# Mutating a nanobody against a ketosteroid isomerase-like protein

The nanobody covered a surface of helix, strand and loop on a ketosteroid isomerase-like protein from Pseudoteredinibacter, where aromatic and aliphatic side chains lay among charged ones. All structures, gains, losses and neutral effects described here were computed, not measured.

Target sequence: MSAHDKEAIELVYKTLVKSLLKKDFTKARALYVEQGAYVKPDGELTQNDDELHSELERFSTIIANMNLLKRSIHIVDDTALVVVAWHWADDPSDTPEPQRAIDVLRKSACGEWQFIIDNPMGL

Starting binder: QVQLQESGGGLVQAGGSLRLSCVASGRITSKDITVWFRQAPGKERKFVAAIFGKVTYYAESVKGRFTISRDNAKNTVHLQMNSLKPEDTAVYYCHSRRNSLGLSYWGKGTQVTVSS

The two are predicted to dock like this:
């Protein structure tokens, strides 16, 4: 059961990356719950769909430069805490320091996993 | 040790321009999130602008007037401030965050004074 859920969550991330690379914001937005939010640089959440869309547009401009190192998925019931370690692909360091995203996903009544909080800056 | 140094503040008349710089040394890379905050006397520190990778963010009160940019070769973030208003008067702070460790670093601030 948990292994199946982890695979489903991995597919959500893969779909998000593909959608952002293609700038398919309709498909990307569908991966978030209706009240889904993004943590902005000032530490506040997006408050509406227009702000979330703006963040997805910004995300699409950097996604190709984000190299995944590891995704750690922790599931309790219908809630997942996901910690994503990644680094900038063009970091010139021999040992680039990883960045950390900290995301929350929810499994819907129909069994689909969706983002509640997207937090790629790890704020 | 990581150090942030702001420069470029000063006294300017309304409508004028200033260019702030934030130079990082040590282990913080210019690709980390860098934020400019400002604080007027007796007020809370407020967000001005941020840069994360190549993505930029602006407070509504400065959008169209201020531009944040990064010079990776010099490990420097700039804040170009045009069409300055008296309400922009504040100490401007550079803040950088190392995401993986949850550590943050602040500069000492640079005073910007806009006279009417």

Residues are numbered sequentially along each chain, without an antibody scheme. Every mutation was made in the binder's running best, initially the starting sequence.

## D to Q at position 32, N to I at position 99

Put simply, these mutations were predicted to make the binder stick much less tightly. D32 in CDR1 had hydrogen-bonded to target Q99, and N99 in CDR3 to the backbone of target R100 and M121. Isoleucine's side chain cannot form such bonds, but no reliable pose emerged to show which mutation mattered.

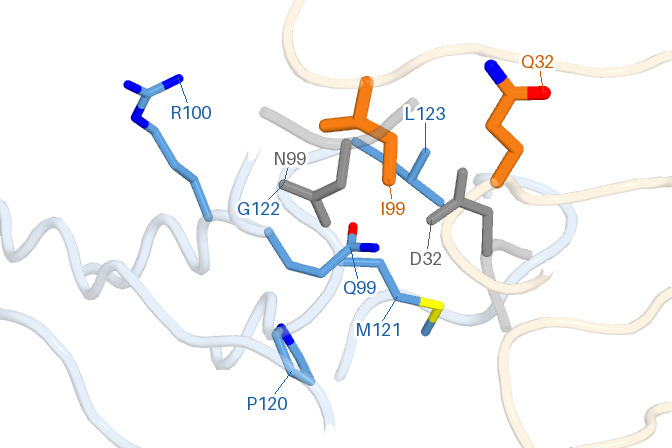
Positions 32 (D to Q) and 99 (N to I) appear with target Q99, R100 and M121, with old side chains gray, new ones orange and target residues blue. These views use one predicted model apiece and draw its polar contacts as dashes; only those that persist from model to model count as bonds in the text.

## L to H at position 101

The computed guess was that histidine here left binding about unchanged. L101 in CDR3 had only grazed target E97, and H101 made no lasting contact, suggesting a peripheral position.

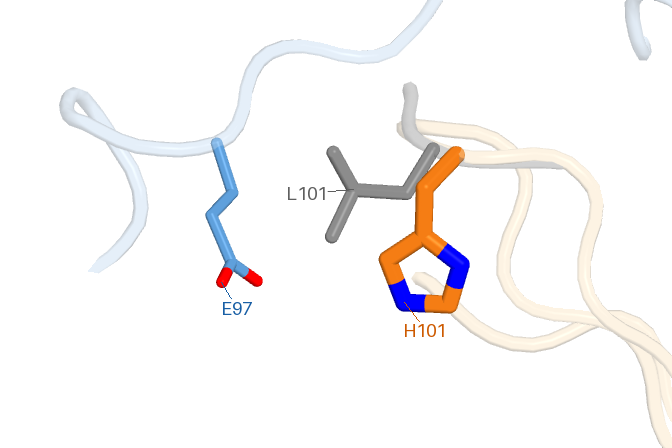
L to H at position 101 appears with target E97.

## Y to W at position 57

According to the structural model, tryptophan here increased binding, and this mutant became the running best. Like tyrosine, it lay against target P41 and R58 and hydrogen-bonded to E55. Its broader ring may have covered this patch better, although contacts outside this CDR2 position also shifted.

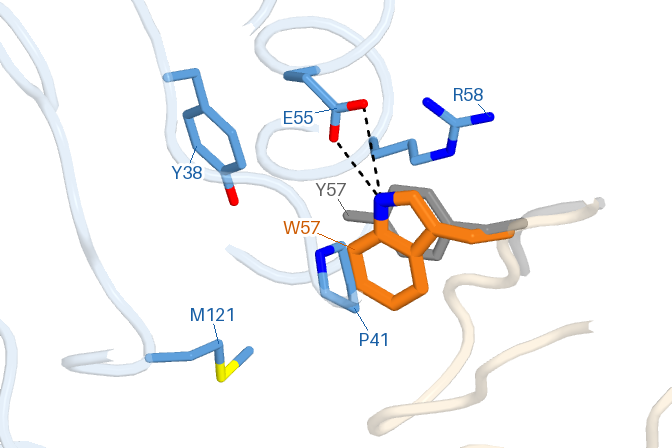
Y to W at position 57 appears with target P41, E55 and R58.

## F to W at position 52, W to F at position 57

This form of the binder was predicted to grip about as tightly, and was not kept. In CDR2, W52 retained target W86, W88 and M121 but exchanged I62 and Q99 for P120. F57 reached M121 but, lacking a donor, lost the hydrogen bond to E55. Opposing effects may have cancelled.

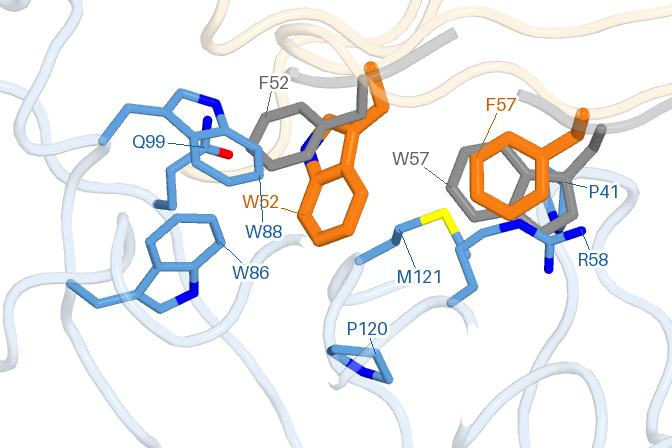
Positions 52 (F to W) and 57 (W to F) appear with target P41, R58, W86 and W88.

## W to L at position 57, N to K at position 99

Relative to the running best, this pair was predicted to be very detrimental to binding. Leucine removed the ring that met target P41, E55 and R58. Lysine put a positive charge where N99 had brushed target Q99 and R100. Without a dependable pose, neither could be singled out.

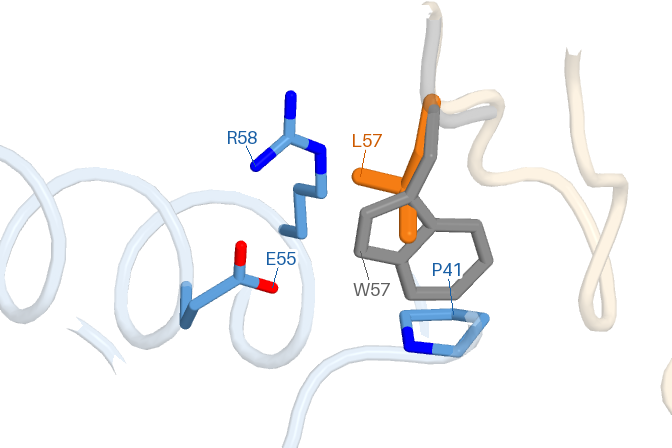
W to L at position 57, laid onto the earlier design's pose, appears with target P41, E55 and R58.

## I to E at position 33, F to V at position 52

Scoring these mutations suggested far poorer binding. I33 in CDR1 had rested on target P41 and M121, while F52 met a largely nonpolar patch including W86 and W88. The mutant found no convincing pose, plausibly because a charge and a smaller side chain suited these surfaces poorly.

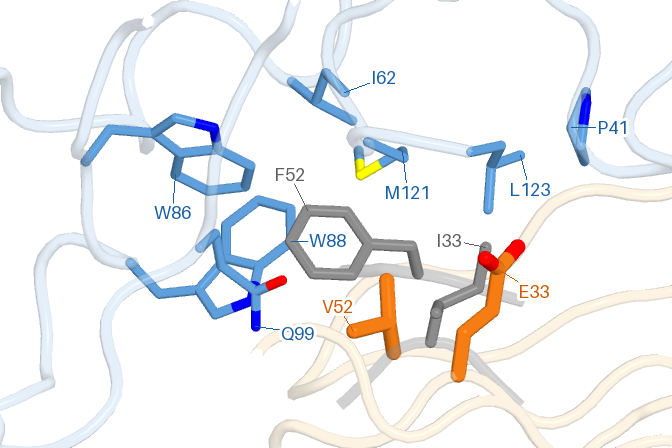
Positions 33 (I to E) and 52 (F to V) appear with target P41, W86, W88 and M121.

## K to Q at position 31, F to Q at position 52

Put simply, the two glutamines were expected to loosen binding greatly. Q31 in CDR1 traded a salt bridge with target D94 for new packing and hydrogen bonds around W88, E97 and Q99. Q52 retained only M121. The new contacts apparently could not replace an aromatic ring against the target's tryptophans.

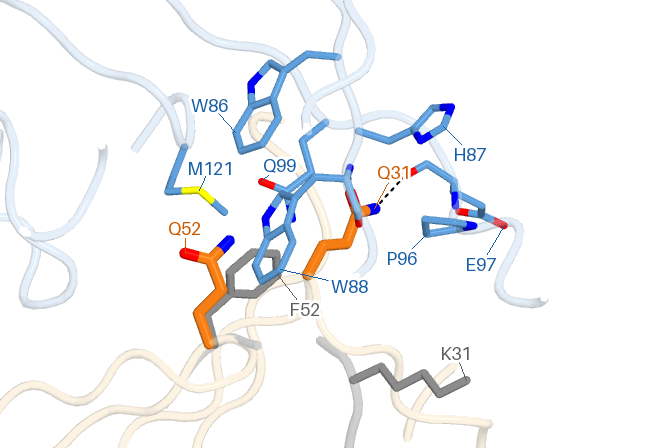
Positions 31 (K to Q) and 52 (F to Q), with the old binder laid onto the new pose, appear with target W86, W88 and M121.

## V to D at position 35, A to K at position 50

The computed guess was that this pair sharply weakened binding. D35 in CDR1 lost valine's faint contact with target P41, while K50 in CDR2 still touched it. Binder I33 lost P41 too. Charged groups probably fitted badly around this nonpolar proline.

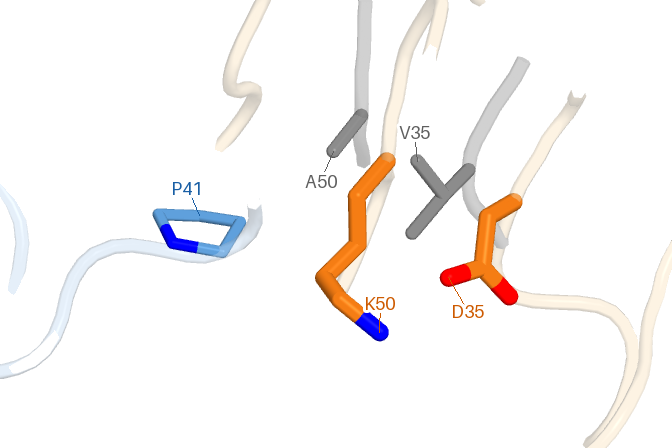
Positions 35 (V to D) and 50 (A to K) appear with target P41.

## W to L at position 57

According to the model, leucine alone greatly decreased binding. No trustworthy pose remained, so this mutation could have sufficed to sink the earlier pair containing it. Leucine offered neither a flat ring for target P41 and R58 nor a donor for E55. Since phenylalanine had been tolerated alongside W52, the ring seemed more important.

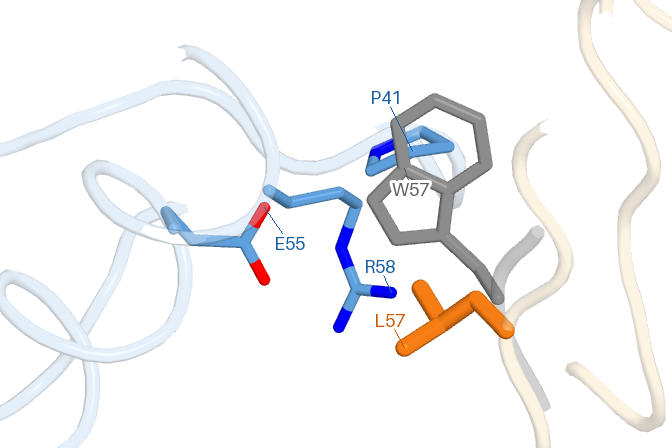
W to L at position 57 appears with target P41, E55 and R58.

## I to L at position 33, F to W at position 52

This form was predicted to grip far more tightly and became the running best. L33 kept target P41 and M121 and added L123. W52 kept I62, W86, W88 and M121, trading Q99 for P120. Binder W57 also reached M121. Fuller nonpolar packing probably helped, though neither mutation was tested alone.

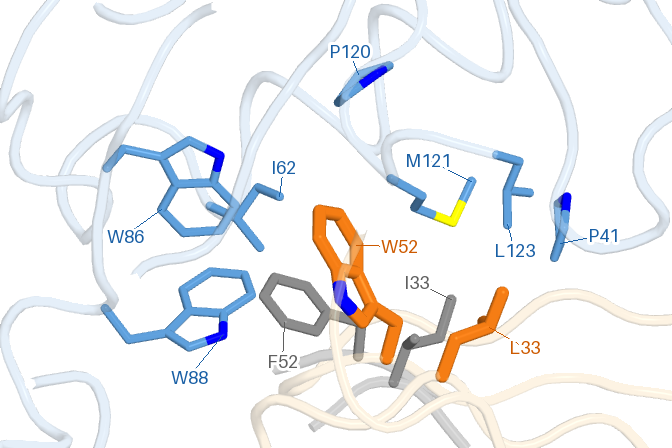
Positions 33 (I to L) and 52 (F to W) appear with target P41, W86, W88, M121 and L123.

## L to G at position 33, S to G at position 100

Relative to the running best, the two glycines were expected to be highly detrimental. G33 lost target P41 and L123 and scarcely reached M121. In CDR3, G100 only skimmed the target, as serine had. Lost packing at position 33 seemed the likelier cause, though glycine can also make loops floppier.

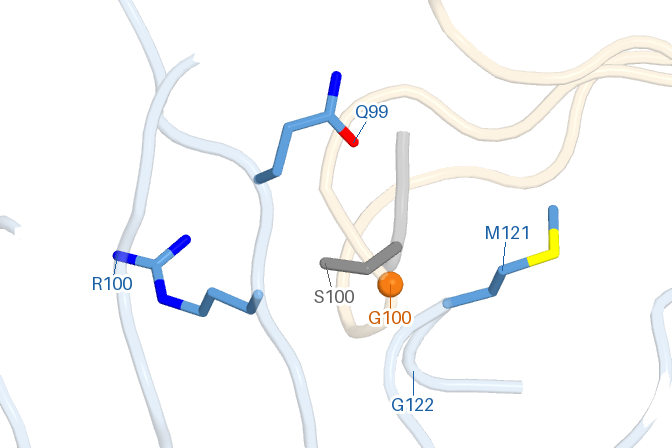
S to G at position 100 appears with target R100 and G122.

## L to Y at position 33, S to N at position 100

Scoring this pair suggested much poorer binding. Yet Y33 kept leucine's partners and hydrogen-bonded to the backbone of target P41, while N100 settled against target R100. The contacts did not explain the result.

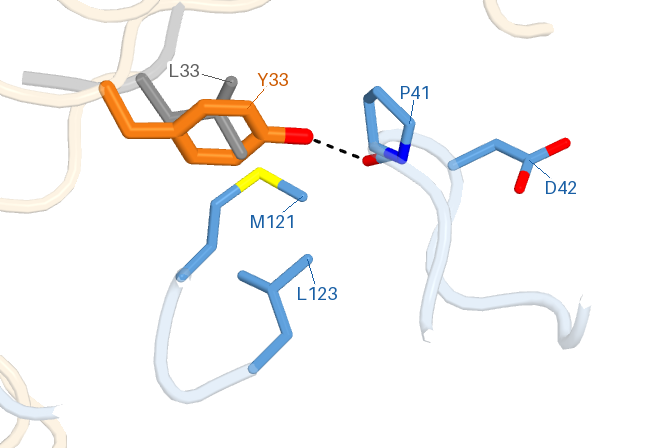
L to Y at position 33 appears with target P41, M121 and L123.

## T to D at position 29, R to W at position 97

Put simply, these mutations were predicted to tighten binding, and this mutant became the running best. In CDR3, R97 had touched target L123 and hydrogen-bonded to the G122 backbone. W97 lay against both and bonded to the M121 backbone instead. In CDR1, T29 had made no steady contact, and D29 sat near the like-charged target D91. Tryptophan therefore seemed the likelier contributor, though it was not isolated.

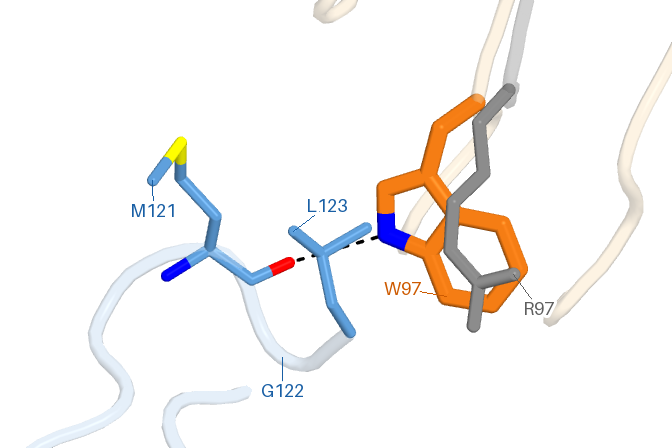
R to W at position 97 appears with target M121, G122 and L123.

## T to E at position 56, N to H at position 99

The computed guess was that this pair weakened binding. E56 in CDR2 preserved the backbone hydrogen bond to target R58, and H99 preserved asparagine's contacts with Q99, R100 and M121. Binder V35 slipped off target P41, but the cause remained unclear.

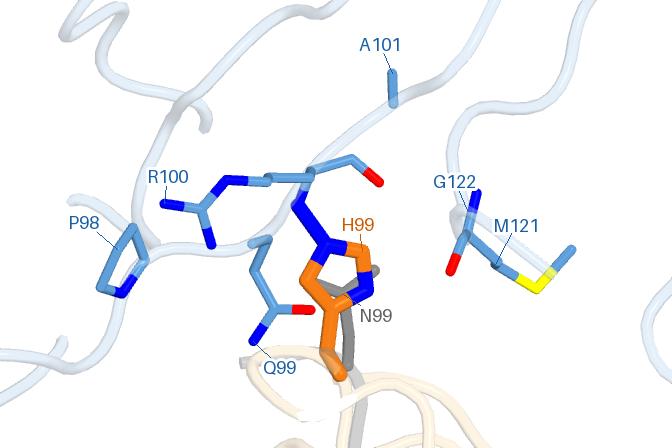
N to H at position 99 appears with target Q99, R100 and M121.

## V to T at position 55, S to D at position 100

According to the model, these mutations decreased binding greatly. T55 in CDR2 kept target R58 and hydrogen-bonded to T61, but lost I62. S100 had hydrogen-bonded to target E97, whereas D100 brought a negative charge beside it. Repulsion and lost nonpolar contact may have outweighed the new bonds.

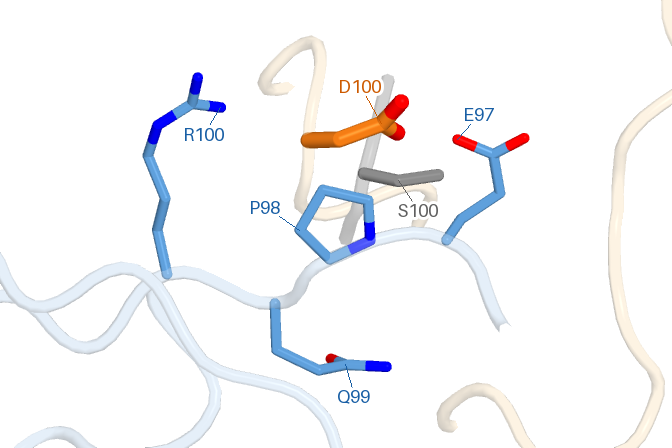
S to D at position 100 appears with target E97 and R100.

## W to V at position 52

The valine form was predicted to grip less tightly and was not kept. V52 still touched target W88 and M121 but lost I62, W86 and P120, and binder W57 lost contact with M121. Valine was probably too small to span the patch.

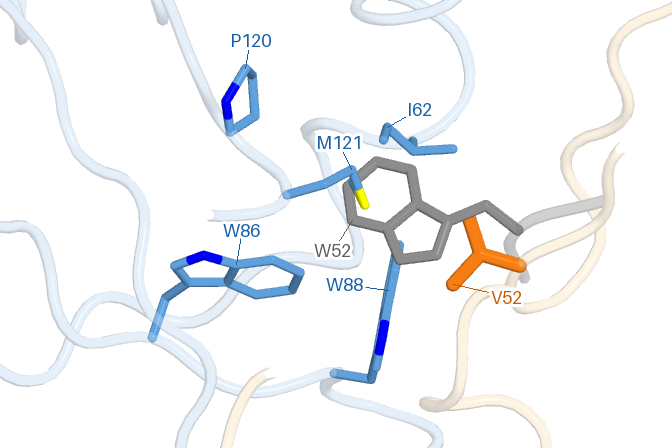
W to V at position 52 appears with target I62, W86, W88, P120 and M121.

## The resulting binder and its interface

The overall best carried D29, L33, W52, W57 and W97. It was predicted to bind far better than the starting design, with a confidently modelled interface.

Final binder: QVQLQESGGGLVQAGGSLRLSCVASGRIDSKDLTVWFRQAPGKERKFVAAIWGKVTWYAESVKGRFTISRDNAKNTVHLQMNSLKPEDTAVYYCHSWRNSLGLSYWGKGTQVTVSS

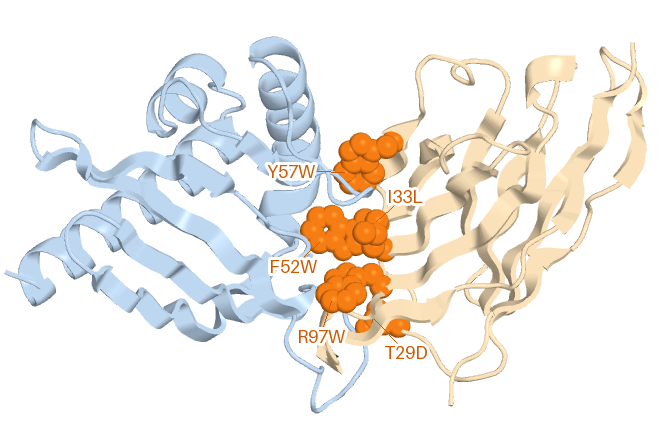
The final complex shows the target in pale blue, the binder in pale orange and side chains differing from the start as orange spheres.

The predictions favored nonpolar packing around target P41 and M121. Binder position 52 suited a large aromatic against W86 and W88, and position 57 suited tryptophan, covering P41 and R58 while hydrogen-bonding to E55. Leucine at 33 and tryptophan at 97 covered the target's M121 to L123 end, although each arrived with a second mutation. Binder N99 and S100 supplied polar contacts to the target backbone and E97.

The predictions disfavored valine at 52 and leucine at 57. On the weaker evidence of paired mutations, they also argued against glycine or tyrosine at 33, charges at 33, 35 or 50, replacing N99, and an acid at 100 beside target E97.